# Editing a nanobody against MutS

The target was bacterial DNA mismatch repair protein MutS.

Target sequence: MMNNIAKFLINGTLDLHTFHPSDVKALVPDYLIECKKIGIYDVRIIHGKGTGVLRGIVHSVLSELSYVAHFQLAGESEGAWGATLVTLKRIASP

Starting nanobody, numbered sequentially along the chain: DVQLVESGGGLVQPGGSLRLSCAASESISGIRLLAWYRQGPGEQRELVAVILLSGKEIYADSVKGRFTISRDNAKNMVYLLMSNLRPEDTAVYYCNRAFYPPWGQGTQVTVSS

Structure prediction before any mutation:
Amino acid sequence: MMNNIAKFLINGTLDLHTFHPSDVKALVPDYLIECKKIGIYDVRIIHGKGTGVLRGIVHSVLSELSYVAHFQLAGESEGAWGATLVTLKRIASP
Amino acid sequence: DVQLVESGGGLVQPGGSLRLSCAASESISGIRLLAWYRQGPGEQRELVAVILLSGKEIYADSVKGRFTISRDNAKNMVYLLMSNLRPEDTAVYYCNRAFYPPWGQGTQVTVSS
């Protein structure tokens, strides 16, 4: 049994479907920064299908982040319902 | 790494209140995301609340209006004030940097008559 190993435990999936849209604008950038810090560059953000309001906010936030390379809505064939796949820019390689 | 140690759990009757505390081994003033999680008997871990460096508080729908997360950067403390407790709030509660799995012991909250 090991104590918390916080650095290795961000798993690249952020589930927002129960959160209010206004909270999402603040949460998403910080989550992605933490992912990037530990070398996770492919992130899945679950926002649900609903009315599309949460999806729109997520896409708007992502489009403004300089460290996001691209993002796309996940398709049904990819097993996601209301999720966006995000690719983060890598810092210069070694 | 920062160690975070939970305390303040116990047995409480339905409708009661309890304040959980989380003591950090190092300064939390630079930590962007701090959170409380819980895991009930036979259940998966769920996120309860997040507090951002800015002070913004974010809650799961199941606890909105009943729970309050706060942080005291000067004392390196995170708190969860729980009010109007229900039997379904029974769980081990964990404090950690948000989206990091809790690997500590947590603090048990039991809501029962």
């Amino acid at each position: 049994m090991m104590n918390n190993i916080a650095k290795f435990l961000i798993n690249g999936t952020l589930d927002l479907h129960t959160f209010h849209p206004s909270d999402v604008k603040a949460l998403v950038p910080d989550y992605l920064i933490e992912c990037k810090k530990i070398g996770i560059y492919d992130v899945r953000i679950i926002h649900g299908k609903g009315t599309g309001v949460l999806r729109g906010i997520v896409h708007s936030v992502l489009s403004e982040l300089s460290y996001v390379a691209h993002f796309q809505l996940a398709g049904e064939s990819e097993g996601a319902w209301g999720a966006t796949l995000v690719t983060l820019k890598r810092i210069a390689s070694p | 790494d920062v160690q975070l140690v939970e305390s303040g759990g116990g047995l409480v009757q339905p409708g009661g209140s309890l304040r959980l505390s989380c003591a950090a081994s190092e300064s939390i003033s630079g930590i962007r995301l701090l959170a409380w999680y819980r895991q009930g008997p036979g259940e998966q871990r769920e996120l309860v609340a997040v507090i951002l460096l800015s002070g913004k508080e974010i809650y799961a729908d199941s606890v909105k209006g009943r729970f309050t997360i706060s942080r005291d950067n000067a004392k390196n403390m995170v708190y969860l004030l729980m009010s109007n407790l229900r039997p379904e709030d029974t769980a081990v509660y964990y404090c950690n940097r948000a989206f990091y799995p809790p690997w500590g012991q947590g603090t048990q909250v039991t809501v029962s008559s």

All structures and binding effects described here were predicted by computation, not measured in a laboratory.

Step 1. N96S/R97L edited two binder CDR3 residues whose contacts were unknown, because the starting design, the first reference, had no reliable placement on the target. The model suggested that the pair hindered recognition. The variant could not be placed either, so contacts offered no explanation.

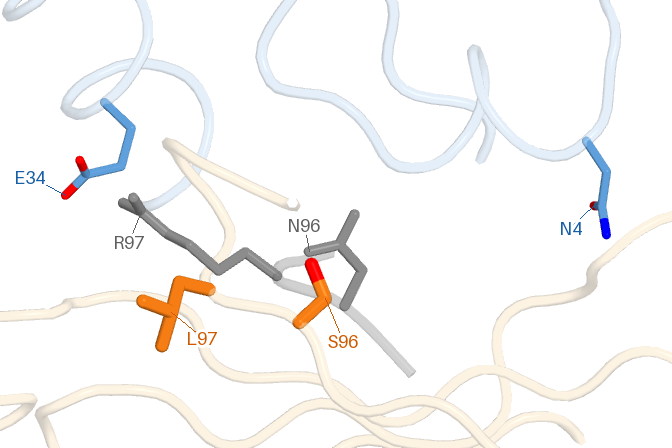
Binder edits N96S/R97L with target N4 and E34, showing old side chains in gray, new ones in orange and target residues in blue. Only one of the repeated predictions is pictured each time, with dashes for its possible hydrogen bonds; only those that persist from model to model count as bonds in the text.

Step 2. I58W/Y100F enlarged a CDR2 side chain and removed a CDR3 hydroxyl, neither with known partners. This form was predicted to grip the target less tightly. Its position remained uncertain, and neither edit could be singled out.

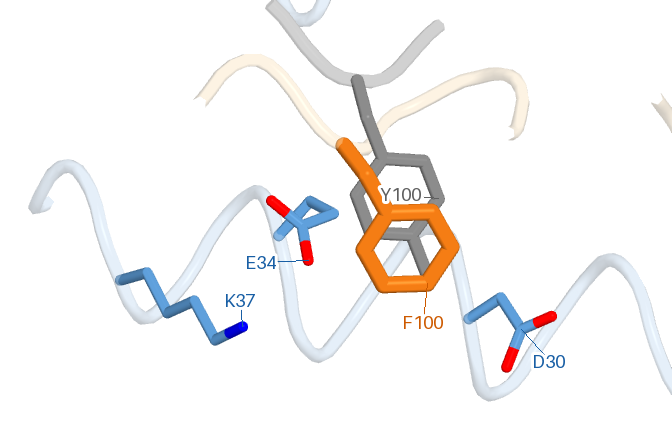
Binder edit Y100F, designs superimposed, with target D30, E34 and K37.

Step 3. K56R exchanged one positive CDR2 residue, its contacts unknown, for another. It was likely a wash, and the reference stayed. No dependable binding arrangement emerged.

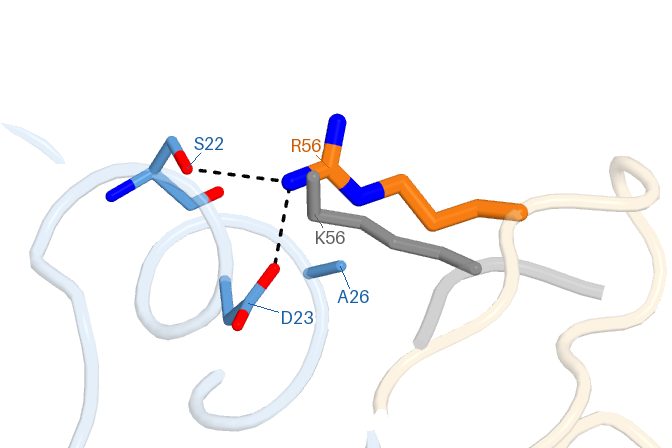
Binder edit K56R with target S22, D23 and A26.

Step 4. I58Q replaced a hydrophobic CDR2 residue, also without known partners, with a polar one. Binding dropped, per the model. Without a trustworthy complex, the cause remained unclear.

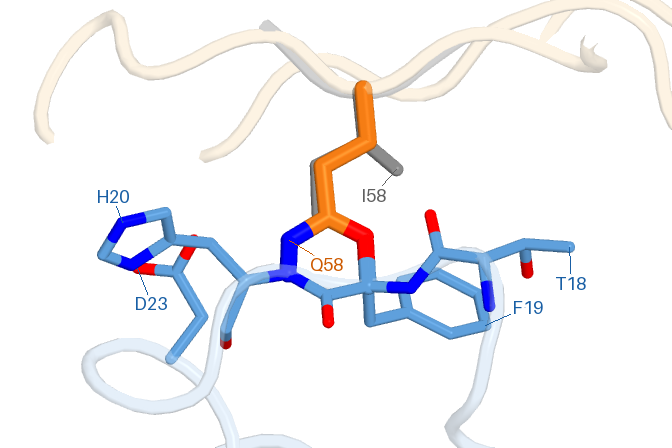
Binder edit I58Q, designs superimposed, with target T18, F19, H20 and D23.

Step 5. L33T/Y59L/F99I changed one residue in each CDR, none with established contacts. The predicted outcome for target engagement was a loss. Again, there was no reliable interface to interpret.

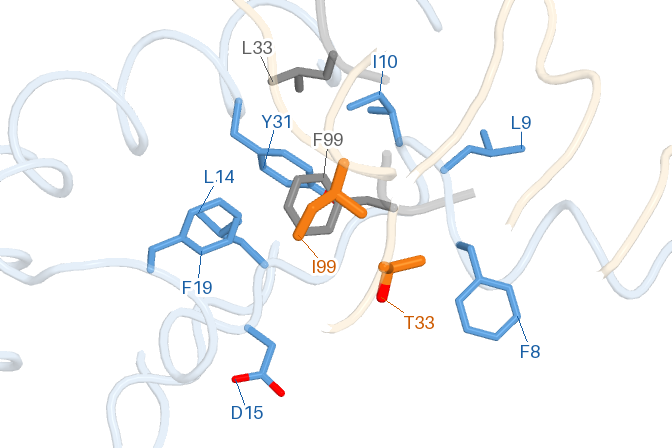
Binder edits L33T/F99I with target F8, I10, L14, F19 and Y31.

Step 6. A98M/Y100F lengthened one CDR3 side chain and removed another's hydroxyl; their earlier partners were unknown. The model suggested enhanced recognition, and this became the reference. The binder now had a credible placement, with its M98 grazing target Y31 and its F100 resting against target I10 and I38. Hydrophobic contact plausibly helped seat CDR3, though neither edit was tested alone.

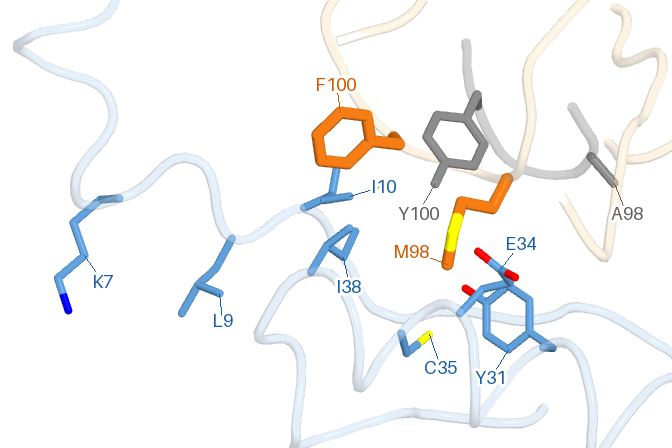
Binder edits A98M/Y100F with target I10, Y31, E34, C35 and I38.

Step 7. R32Y/V50D/F100S altered all three CDRs. Binder R32 had lain against target D30, I33 and E34, forming a salt bridge with D30 and a backbone hydrogen bond to E34. Binder V50 had brushed target L27, and binder F100 had contacted target I10 and I38. This form was predicted to grip far less tightly. It lost its defined placement, possibly through sacrificing both charge pairing and hydrophobic packing.

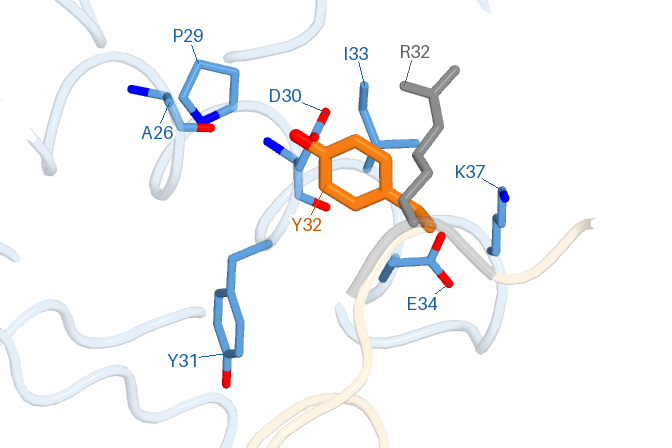
Binder edit R32Y, designs superimposed, with target D30, I33, E34 and K37.

Step 8. I31T/L33I edited CDR1, where binder I31 had grazed target E34 and binder L33 had packed against target D30, Y31 and E34. The pair was likely a large setback. No reliable complex remained. Both new side chains branch close to the backbone, which may have disturbed the loop's fit against the target helix.

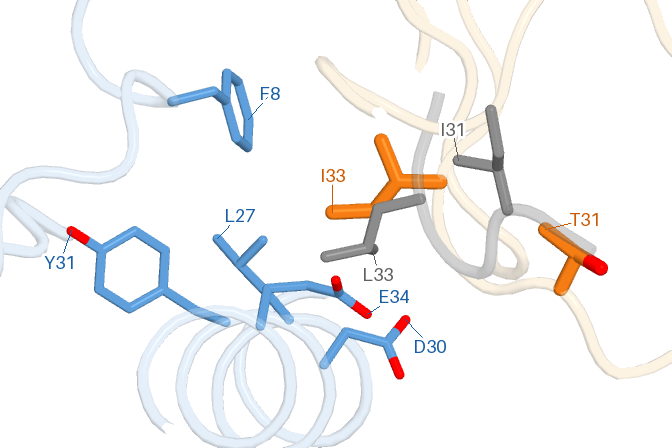
Binder edits I31T/L33I with target L27, D30, Y31 and E34.

Step 9. K56R/F99A/F100Y spanned CDR2 and CDR3. Binder K56 had formed a salt bridge with target D23 and touched A26. Binder F99 had skimmed target I10, N11 and Y31, while binder F100 had rested on target I10 and I38. Binding rose, per the model, making this the reference. Binder R56 kept lysine's contacts and added a hydrogen bond to the target's S22 backbone. Binder A99 nestled against target Y31, E34 and C35, and binder Y100 against target I38. The small alanine may have let CDR3 sit closer to the helix, but credit could not be divided.

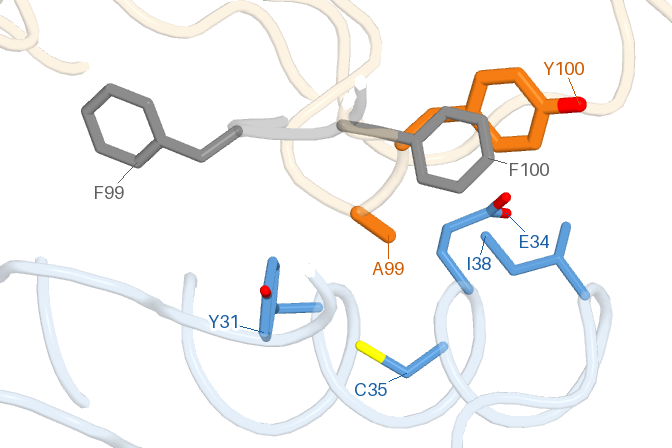
Binder edits F99A/F100Y, designs superimposed, with target Y31, E34, C35 and I38.

Step 10. V50L/R56Y/P101Q replaced the valine against target L27, the arginine engaging target S22, D23 and A26, and a proline grazing target N11. Predicted engagement was essentially unchanged, and the reference stayed. The binder shifted: its L50 only brushed target L27, its Y56 hydrogen-bonded to target D23 and the S22 backbone, and its Q101 had no steady partner. New packing on target F8 and I10 perhaps offset losses at F19, L27 and Y31.

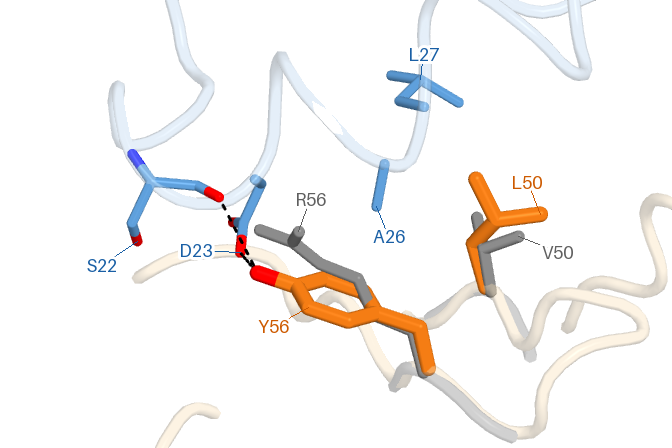
Binder edits V50L/R56Y, designs superimposed, with target S22, D23, A26 and L27.

Step 11. M98P/A99F replaced the CDR3 methionine touching target L27 and Y31 and the alanine touching target Y31, E34 and C35. The model suggested severely hindered recognition. The binder could no longer be placed reliably. An earlier reference had accommodated F99, so backbone restriction by proline was a reasonable suspect, although crowding could have contributed.

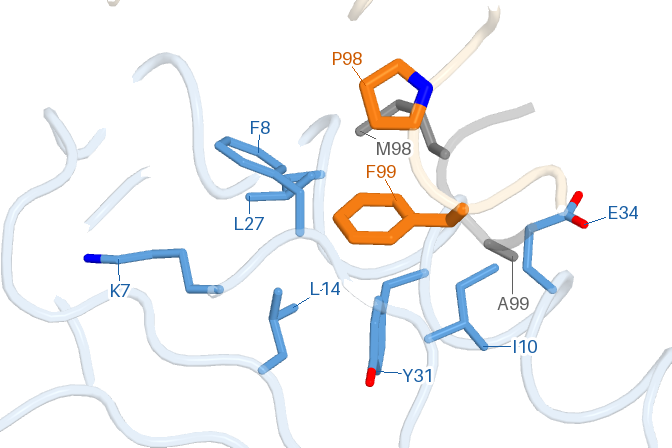
Binder edits M98P/A99F with target F8, I10, L27, Y31 and E34.

Step 12. V50P/R56S/Y59E edited CDR2, whose valine had contacted target L27, whose arginine had engaged target S22, D23 and A26, and whose tyrosine had brushed target F19. This form was predicted to hold the target far less tightly. Its placement became uncertain. Proline may have distorted the backbone, and a more negative CDR2 may have suited the acidic helix poorly.

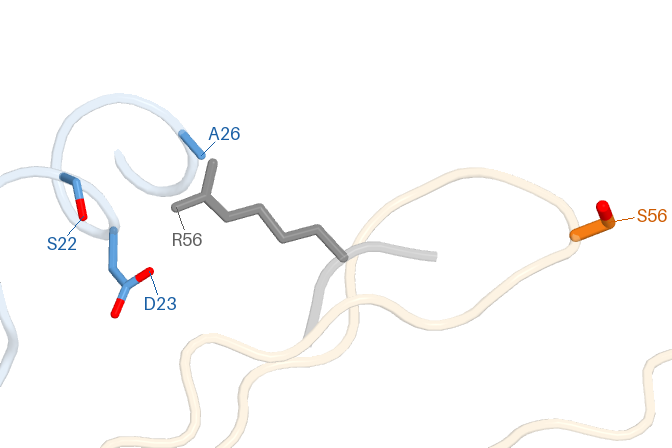
Binder edit R56S, designs superimposed, with target S22, D23 and A26.

Step 13. R32N removed the CDR1 charge that had paired with target D30 while lying near the target's positive K37. It was likely a setback. Asparagine still packed on target D30, I33 and E34, but a hydrogen bond replaced the salt bridge. Binder V50 and A60 also lost their packing on target L27 and F19, respectively. Arginine's attraction to the acidic patch apparently outweighed any repulsion from the lysine.

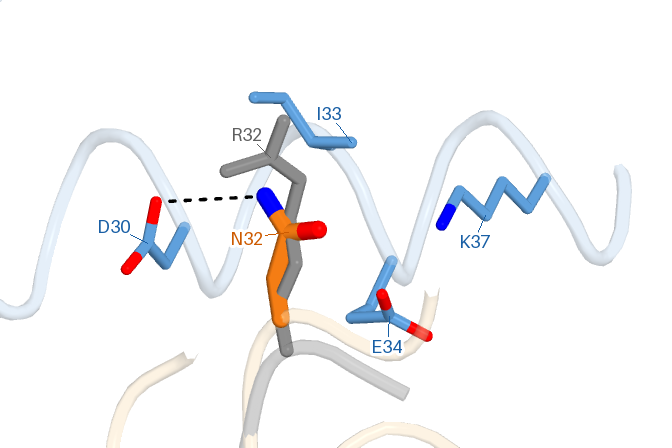
Binder edit R32N with target D30, I33, E34 and K37.

Step 14. M98I put a branched side chain where methionine had touched target L27 and Y31. Binding held about steady, per the model, and the reference was kept. Isoleucine contacted target Y31, E34, C35 and I38, and binder Y100 reached target I40, but binder L33 lost its packing on target D30 and E34. The gains and losses seemingly cancelled.

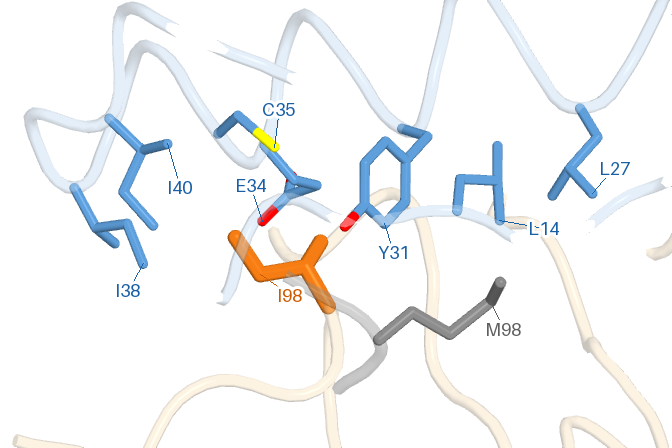
Binder edit M98I with target L27, Y31, E34, C35, I38 and I40.

Step 15. L52M changed a CDR2 leucine resting on target A26. The predicted outcome for engagement was an improvement, and this became the reference. Methionine touched both A26 and D30 of the target, although binder L33 lost contact with target E34. The longer, flexible side chain probably helped by spanning neighboring turns of the helix.

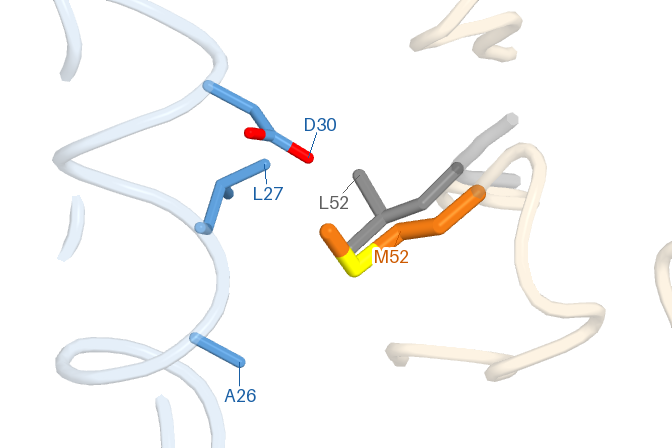
Binder edit L52M with target A26, L27 and D30.

Step 16. R56N/Y100H replaced the arginine engaging target S22, D23 and A26, and the tyrosine that now packed on target E34 and I38 and hydrogen-bonded to E34. The model suggested greatly impaired recognition. Binder N56 had no steady contact, binder H100 kept only target I38, and binder V50 lost its packing on target L27. Both replacements were probably too short to reach their polar partners.

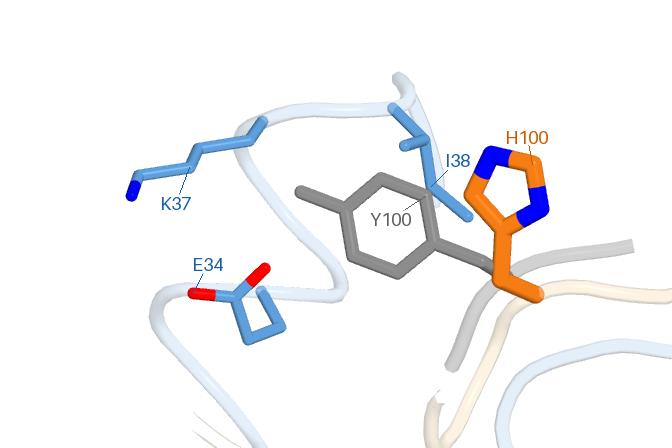
Binder edit Y100H with target E34, K37 and I38.

Step 17. L33E/V50Q/I58V changed the leucine against target L27, D30 and Y31, the valine against target L27, and the isoleucine against target F19 and D23. This form was predicted to grip far less tightly. No credible placement remained. Glutamate may have repelled target D30, and polar groups would have covered target L27 poorly.

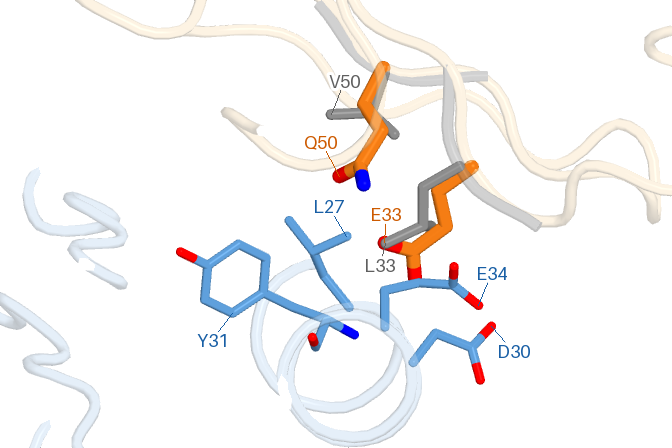
Binder edits L33E/V50Q, designs superimposed, with target L27, D30, Y31 and E34.

Step 18. Y100V put a small, branched residue where tyrosine had packed on target E34 and I38 and hydrogen-bonded to E34. It was likely a large setback. Valine retained only target I38, as histidine had. This suggested that tyrosine's reach and hydroxyl mattered in this reference, although phenylalanine had served in an earlier one.

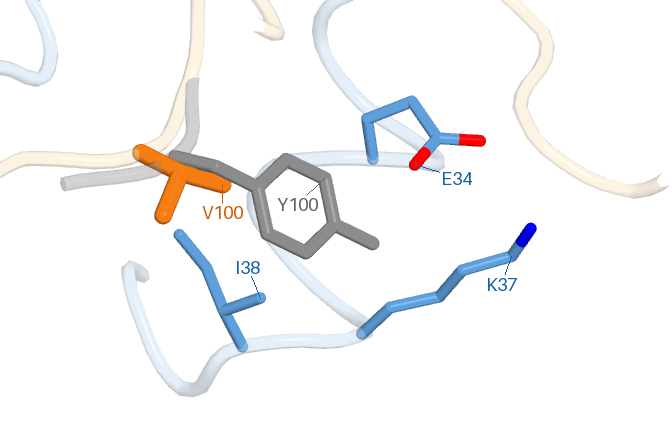
Binder edit Y100V with target E34, K37 and I38.

The best design came from step 15. It carried L52M/K56R/A98M/F99A, with the original Y100 restored, and was predicted to bind far better than the start, through a confidently modelled interface.

Final sequence: DVQLVESGGGLVQPGGSLRLSCAASESISGIRLLAWYRQGPGEQRELVAVIMLSGREIYADSVKGRFTISRDNAKNMVYLLMSNLRPEDTAVYYCNRMAYPPWGQGTQVTVSS

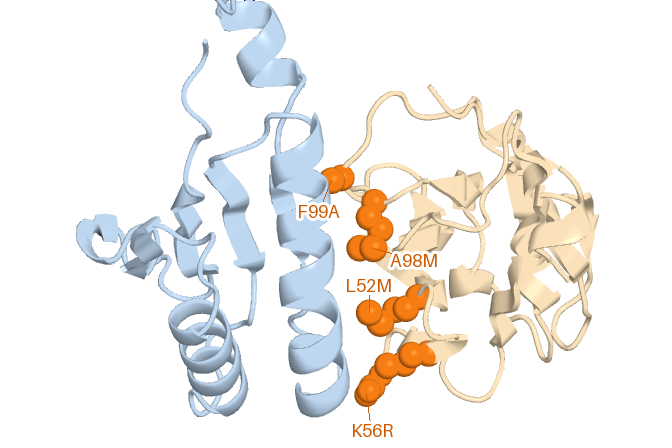
The final complex, with the target pale blue, the binder pale orange and side chains differing from the start as orange spheres.

The predictions favored a binder that followed the target's helical surface from S22 to I38 and met its acidic residues with long side chains. Binder R32 paired with target D30 and E34, binder R56 paired with target D23, and binder Y100 hydrogen-bonded to target E34 while covering I38. Tyrosine was also tolerated at binder position 56 in one combination.

Between these anchors, the predictions favored hydrophobic packing: binder L33, V50 and M98 around target L27 and Y31, binder M52 across target A26 and D30, and a small binder A99 against target Y31, E34 and C35. Isoleucine served about equally at binder position 98. Binder L47, I58 and A60 covered target F19, and binder D61 made a backbone hydrogen bond with target T18, though these contacts were not tested individually.

The predictions argued against removing the binder's charge at position 32 or shrinking its Y100. Less certainly, because the edits came in combinations, they also disfavored short residues at binder position 56, polar or acidic ones at 33 and 50, and proline at 50 or 98.